Changing the interface of a minibinder against a Marivivens GFA family protein

The starting design was a 67-residue minibinder that laid its second and third helices against its target, a GFA family protein from Marivivens. All structures and outcomes described here were computed, and none was measured.

Target sequence: MSRKSELPLYTGGCQCGAVRFRTSQLLDNAHVCFCRMCQRASGGMAMGWVGVANPALTWTKGLPNTFSSSEGVGRGFCKECGTTLYFSRASRSYQFLALAAFDDPHDIEIRFTWGNESKLDQLAQCAEVPAHNSIEDTASFERARLTNKQFKIKH

Starting design: MLTWDDLIELFEKEGAEMAAHIAKRAQEKGTISEANAEYLLDVLENEINPEAITPEQLEEFKELLFQ

The two are predicted to dock like this:
């Protein structure tokens, strides 16, 4: 009698839920990139990535749109909400998925950082400035919570 | 016969630092997943200088990766 093996499944997608993915495998290369291209692509100070072999990746809802950011380089995003989803190079057997697009990103251990020559000094300053929680602006927080268009994951 | 040290040295010489990192972790763990081995092979075939290894060396590295 054979038994169905249980494999870890990683799921994720864009903010609005129009584009979703899953993968059963991650490469051992999760990292944070501080380069200027990743900063501009995300509008953030950094971008987290993890590699996934192309055969292991399934788009379970929708498909990303792609921006050709360099010769042979594609950057995927959701056209509805703008979430950056992937980075790929032509003729390679893998691509990078945005780490923060995973439903449980804390399950993915960071191995190293990349693009440190462009790292913004402001990231180090975060430990030295006052820290506030969103709930401290109660009226604004409650309206954002009640009206947002974020995809809801049931656990 | 080529070793994990040889593979790591090759990746470092060729500036394939992300691949070198994965190879070091595989050597430390004493095992490599099929997905990570396929990634390292993809780097050997598509990223490094094709003159950096011979076809015979490539086949030896494949045996190392997929044992």
């Amino acid at each position: 009698m054979s038994r169905k093996s249980e494999l870890p499944l990683y799921t994720g997608g864009c903010q609005c839920g129009a584009v979703r993915f899953r993968t059963s495998q991650l490469l051992d290369n999760a990292h944070v990139c501080f380069c200027r291209m990743c900063q501009r692509a995300s509008g953030g100070m950094a971008m987290g990535w993890v590699g996934v072999a192309n055969p292991a990746l399934t788009w379970t809802k929708g498909l990303p749109n792609t921006f050709s950011s360099s010769e042979g380089v594609g950057r995927g995003f959701c056209k509805e909400c703008g979430t950056t989803l992937y980075f790929s190079r032509a003729s390679r057997s893998y691509q990078f998925l945005a780490l923060a697009a995973f439903d449980d990103p804390h399950d993915i251990e960071i191995r190293f950082t990349w693009g440190n020559e462009s790292k913004l000094d402001q990231l180090a300053q975060c430990a030295e400035v006052p820290a506030h929680n969103s709930i401290e602006d109660t009226a604004s927080f409650e309206r954002a919570r009640l009206t947002n268009k974020q995809f809801k994951i049931k656990h | 016969m080529l070793t994990w040290d040889d593979l790591i040295e090759l990746f470092e010489k060729e500036g394939a630092e992300m691949a070198a990192h994965i190879a070091k972790r595989a050597q430390e763990k004493g095992t490599i997943s099929e997905a990570n081995a396929e990634y390292l092979l993809d780097v050997l075939e598509n990223e490094i200088n094709p003159e950096a290894i011979t076809p015979e060396q490539l086949e030896e590295f494949k045996e190392l990766l997929f044992q």

On helix 2, the binder's Glu17, Met18 and His21 covered a largely aromatic patch around target Phe112 and Trp114, while its Ile22, Arg25 and Lys29 met the target loop carrying Asp28. Helix 3 lay along the same loop through Ala35, Asn36 and Tyr39. Farther along that helix, Asp42, Asn46 and Glu47 gathered around the target's Arg92.

Variant H21M was predicted to lower affinity. The binder's His21 had rested against target Arg111 and Phe112. With a flexible methionine in place of the ring, the complex could not be modelled reliably, so there were no new contacts to explain the loss. The starting design remained the current lead.

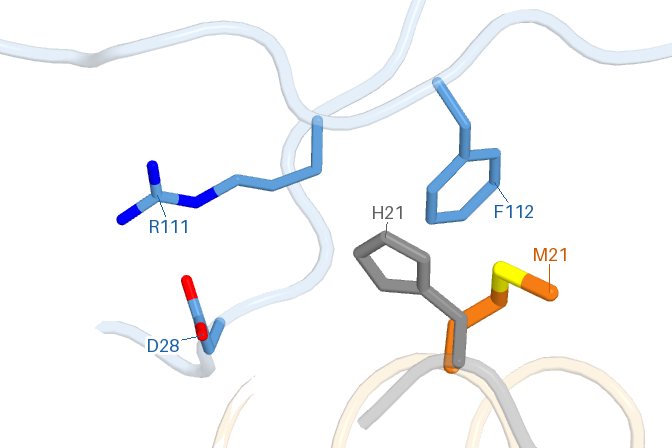
H21M with target Asp28, Arg111 and Phe112, showing the old side chain in gray, the new one in orange and target residues in blue. Only one of the repeated predictions is pictured each time, with dashes for its possible hydrogen bonds; only those that persist from model to model count as bonds in the text.

The paired changes E17A and N46H seemed to help predicted binding. On helix 2, alanine still touched target Trp114, without bringing a charge to the ring. On helix 3, histidine kept the contact with target Arg92 and added a hydrogen bond to the backbone of Ser91. Either change could have been responsible, and both were carried forward.

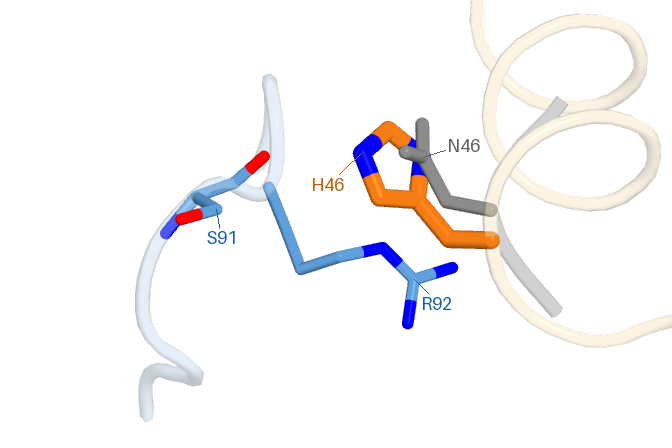
N46H with target Ser91 and Arg92.

In the variant combining R25F and D42L, modelled recognition of the target was far poorer than in the current lead. Binder Arg25 had formed a salt bridge with target Asp28, while binder Asp42 had paired with target Arg92 and hydrogen-bonded to Ser93. Hydrophobic side chains cannot make these bonds, and no dependable arrangement of the complex emerged. The cost of each change could not be separated.

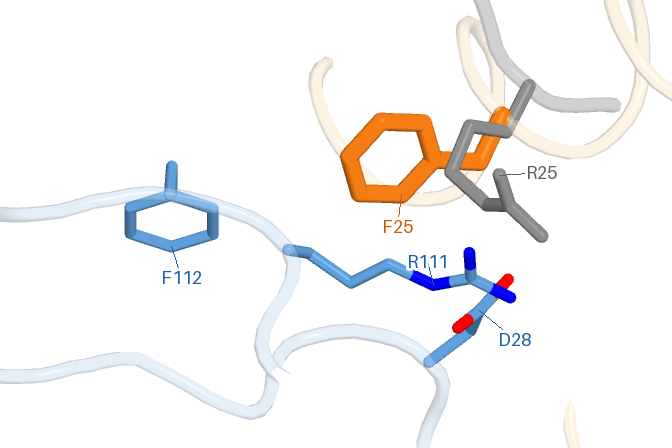
R25F with target Asp28, Arg111 and Phe112.

The variant carrying H21E and Y39M showed much poorer predicted binding. Glutamate at position 21 touched target Phe112 but no longer Arg111, whereas methionine met target Leu27 and Tyr94 as the tyrosine had. The unchanged binder Asp42 also lost its hold on target Arg92, Ser93 and Tyr94, suggesting that the damage spread beyond the altered sites.

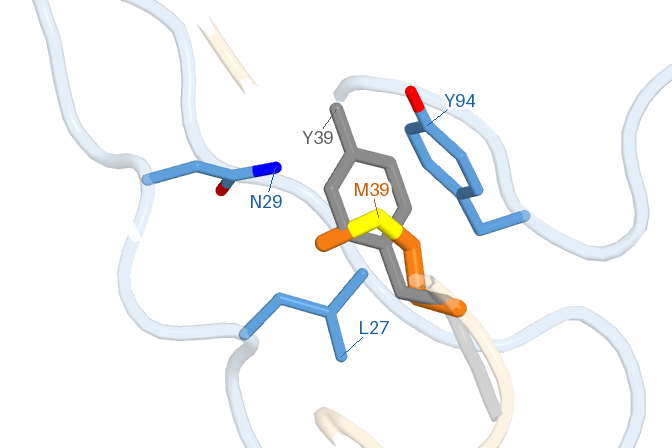
Y39M with target Leu27, Asn29 and Tyr94.

A17L improved computed binding. This helix 2 position lay against target Trp114 both before and after the change. The larger leucine probably covered the indole ring more fully, which shows how a position may gain without finding a new partner. Leu17 joined His46 in the current lead.

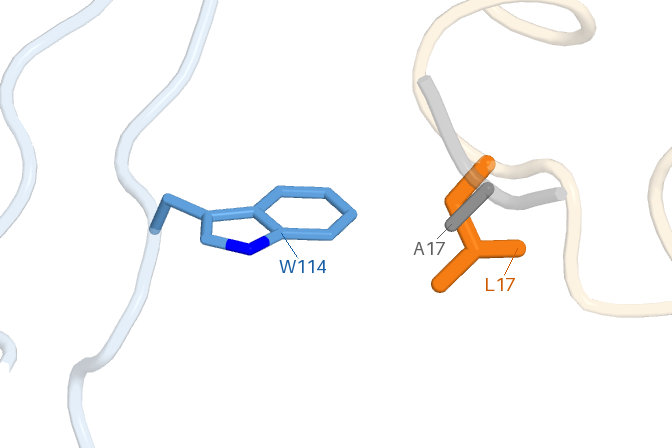
A17L with target Trp114.

The variant with A35W and Y39R was computed to have lower affinity. On helix 3, tryptophan reached past target Gln25 to Ala53, Pro55 and Ala56. Arginine retained the contacts with target Leu27 and Tyr94 but placed a positive charge near Arg92. The binder shifted and gained hydrogen bonds to target Gln25 and the Leu26 backbone, but its Arg25 traded a salt bridge with target Asp28 for one with Glu109, and its Asp42 lost the bridge to target Arg92. The new contacts apparently did not repay the disturbance, and neither change was kept.

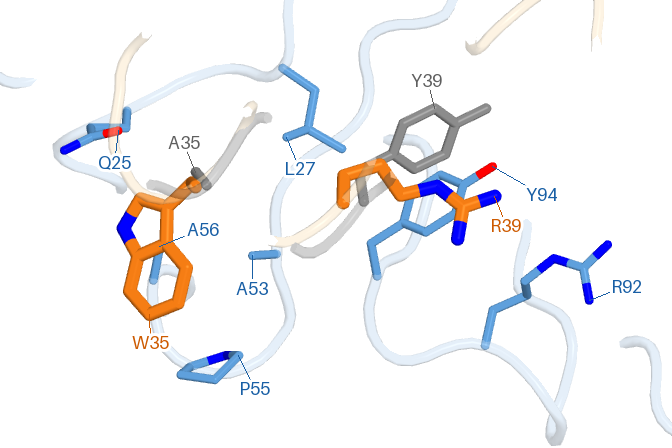
A35W and Y39R with target Gln25, Leu27, Ala53, Pro55, Ala56, Arg92 and Tyr94.

E38D seemed not to matter for predicted binding. Neither glutamate nor the shorter aspartate at this helix 3 position made lasting contact with the target, and the charge was conserved. The current lead kept Glu38.

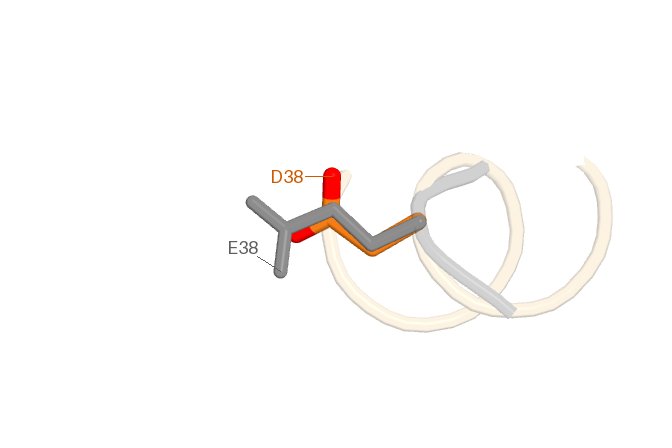
E38D, with no target residue near enough to be drawn.

In the R25Y variant, predicted recognition was poorer than in the current lead. Tyrosine stayed against target Asp28 and Arg111 and replaced a close approach of like charges with a hydrogen bond to Arg111, while binder Asn36 gained a hydrogen bond to target Asp28. However, the salt bridge from position 25 to Asp28 was gone, as was the packing of binder Asp42 and His46 against target Tyr94 and Arg92, respectively. The charge pair may have been worth more than the bonds gained.

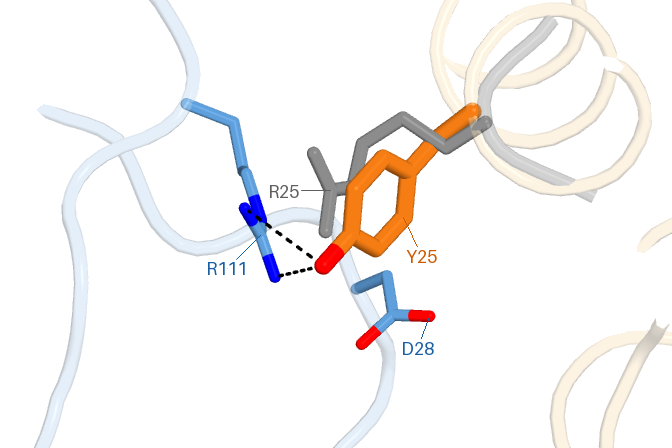
R25Y with target Asp28 and Arg111.

The N36V variant showed far poorer binding in the model. From helix 3, Asn36 had nestled against target Leu27 and Asp28 and hydrogen-bonded to the Asp28 backbone. A valine side chain cannot form that bond, which plausibly accounted for the loss, although the variant's placement was too uncertain to confirm it.

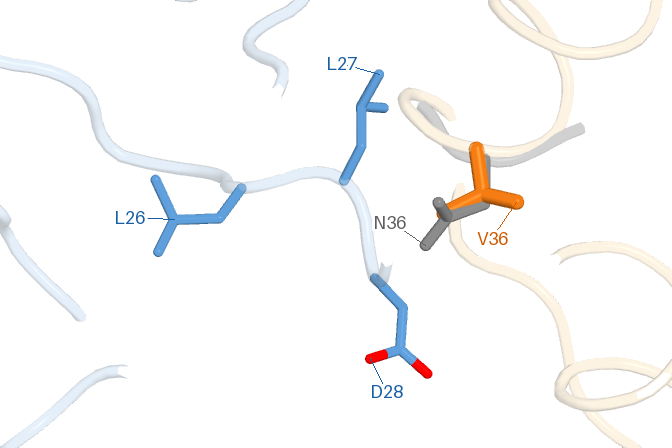
N36V with target Leu26, Leu27 and Asp28.

Together, L17A and E47V greatly weakened predicted binding. Binder Glu47 had formed salt bridges with target Arg89 and Arg92, whereas valine only grazed Arg92, and binder Arg25, Asp42 and His46 lost packing as well. Alanine still met target Trp114, but it reversed an earlier gain, so the whole loss could not be assigned to removing the acid.

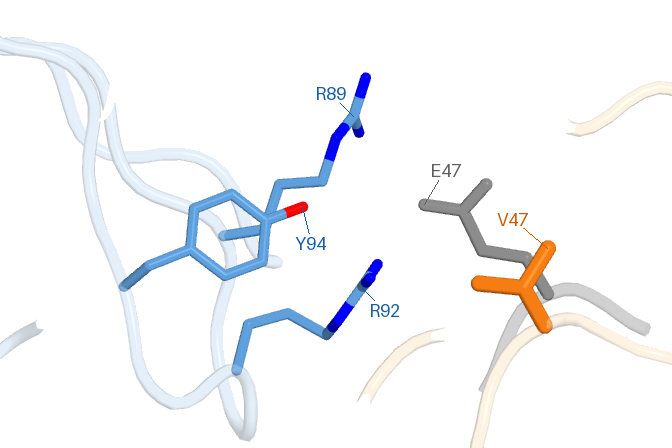
E47V with target Arg89, Arg92 and Tyr94.

Variant I22V was predicted to enhance affinity. Valine, one carbon smaller, sat on helix 2 against target Asp28 and Asn29 just as isoleucine had, and binder Met18 ceased to touch target Phe96. These contacts did not explain the gain, though a smaller side chain may have fitted the loop more easily. Val22 entered the current lead.

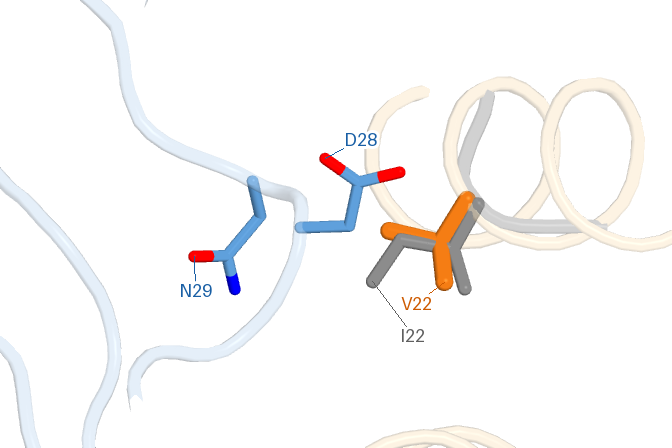
I22V with target Asp28 and Asn29.

M18F seemed to hurt computed binding. Phenylalanine kept the methionine's contacts with target His31, Phe112 and Trp114 and reached Phe96 too. A rigid ring may have adapted less well to these strand residues than a flexible chain, despite touching more of them.

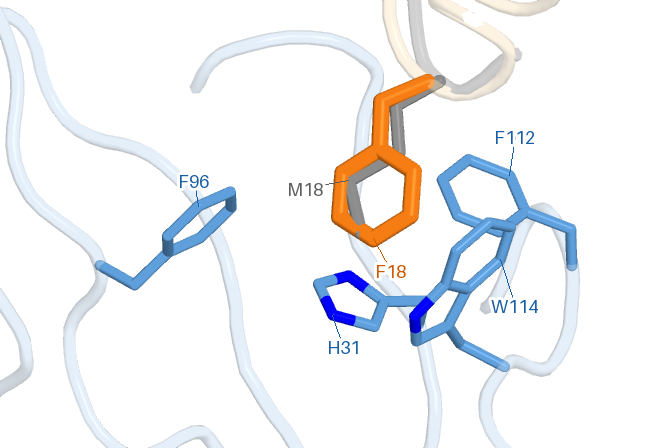
M18F with target His31, Phe96, Phe112 and Trp114.

With Y39W and H46Y, modelled recognition fell far below that of the current lead. Tryptophan added target Asn29 to its position's contacts with Leu27 and Tyr94, and binder Glu47 gained a hydrogen bond to target Tyr94. Tyrosine at position 46 stayed against target Arg92 but lacked the histidine's bond to the Ser91 backbone. That missing bond, the added bulk on helix 3, or both could have been at fault.

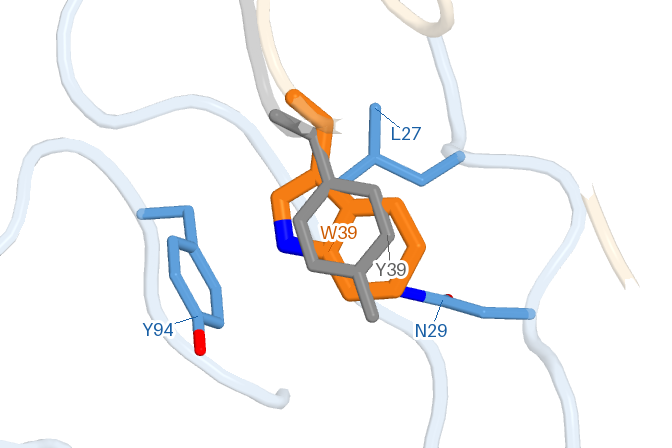
Y39W with target Leu27, Asn29 and Tyr94.

The M18S variant showed poorer predicted binding. The small, polar serine touched target Phe112 but no longer reached His31 or Trp114. Since phenylalanine had also fared worse, this helix 2 site appeared to need both reach and flexibility, and Met18 stayed.

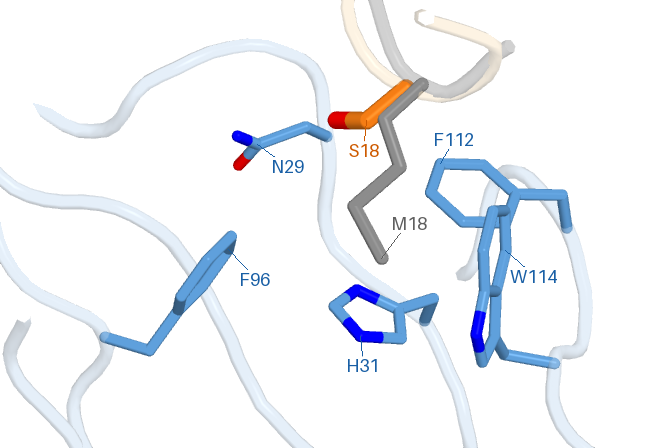
M18S with target Asn29, His31, Phe96, Phe112 and Trp114.

E34M had essentially no effect on computed binding. This helix 3 position did not consistently engage the target with either a charged or a hydrophobic side chain, and the change was not adopted.

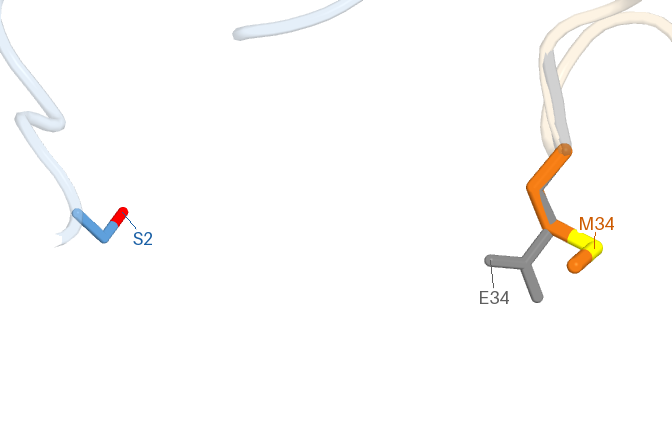
E34M with target Ser2.

The variant pairing H21M with H46D was predicted to lower affinity sharply. Methionine preserved the contact with target Phe112, but aspartate gave up those with Ser91 and Arg92, even though its charge might seem suited to an arginine. Binder Asp42 lost its salt bridge to target Arg92 and its contact with Tyr94, and binder Arg25 no longer rested on target Arg111. H21M alone had been unfavorable in the starting design, so both changes may have contributed.

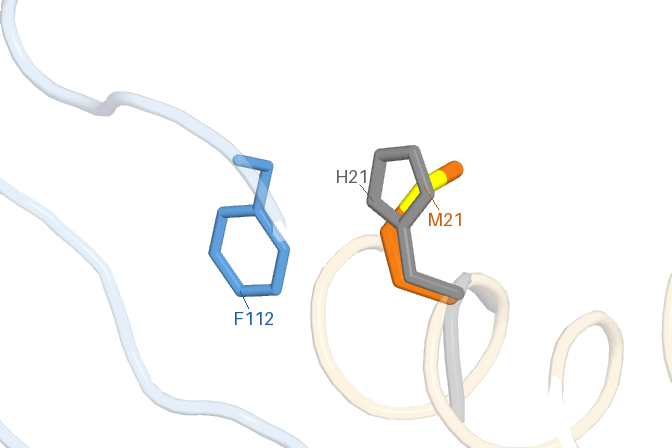
H21M with target Phe112.

The best design overall carried E17L, I22V and N46H. Its interface was modelled with confidence, and its predicted binding was far better than that of the starting design.

Final design: MLTWDDLIELFEKEGALMAAHVAKRAQEKGTISEANAEYLLDVLEHEINPEAITPEQLEEFKELLFQ

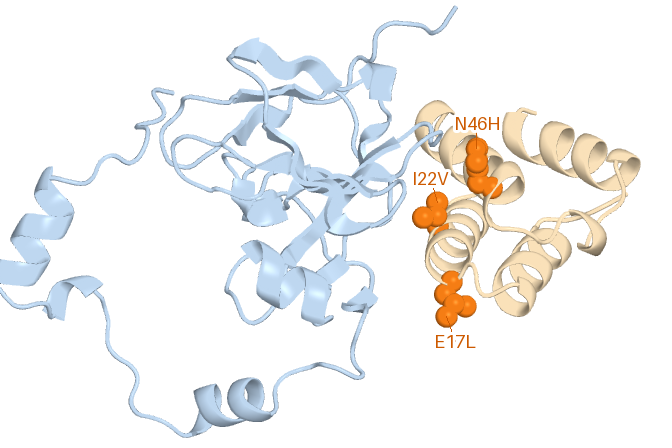
The final complex, with the target in pale blue, the binder in pale orange and the side chains changed by E17L, I22V and N46H as orange spheres.

Against this target, the predictions favored a binder that combined fitted hydrophobic packing with well-placed polar groups. On helix 2, they preferred leucine at position 17 over target Trp114, flexible methionine at 18 in the aromatic patch, and histidine at 21 beside target Phe112. Compact valine at 22 and positively charged arginine at 25 suited the target's Asp28 loop. On helix 3, they favored Asn36 and His46, whose side chains can hydrogen-bond to the target backbone, along with Tyr39 against target Leu27 and Tyr94, and acids at 42 and 47 facing the target's Arg89 and Arg92 region. The support for positions 39, 42, 46 and 47 came only from paired changes and was therefore less direct.

The predictions argued against replacing the polar anchors with hydrophobic residues, placing a small polar side chain at position 18, or adding large rings merely to touch more of the target. Binder positions 34 and 38 tolerated the changes tried but offered no gain.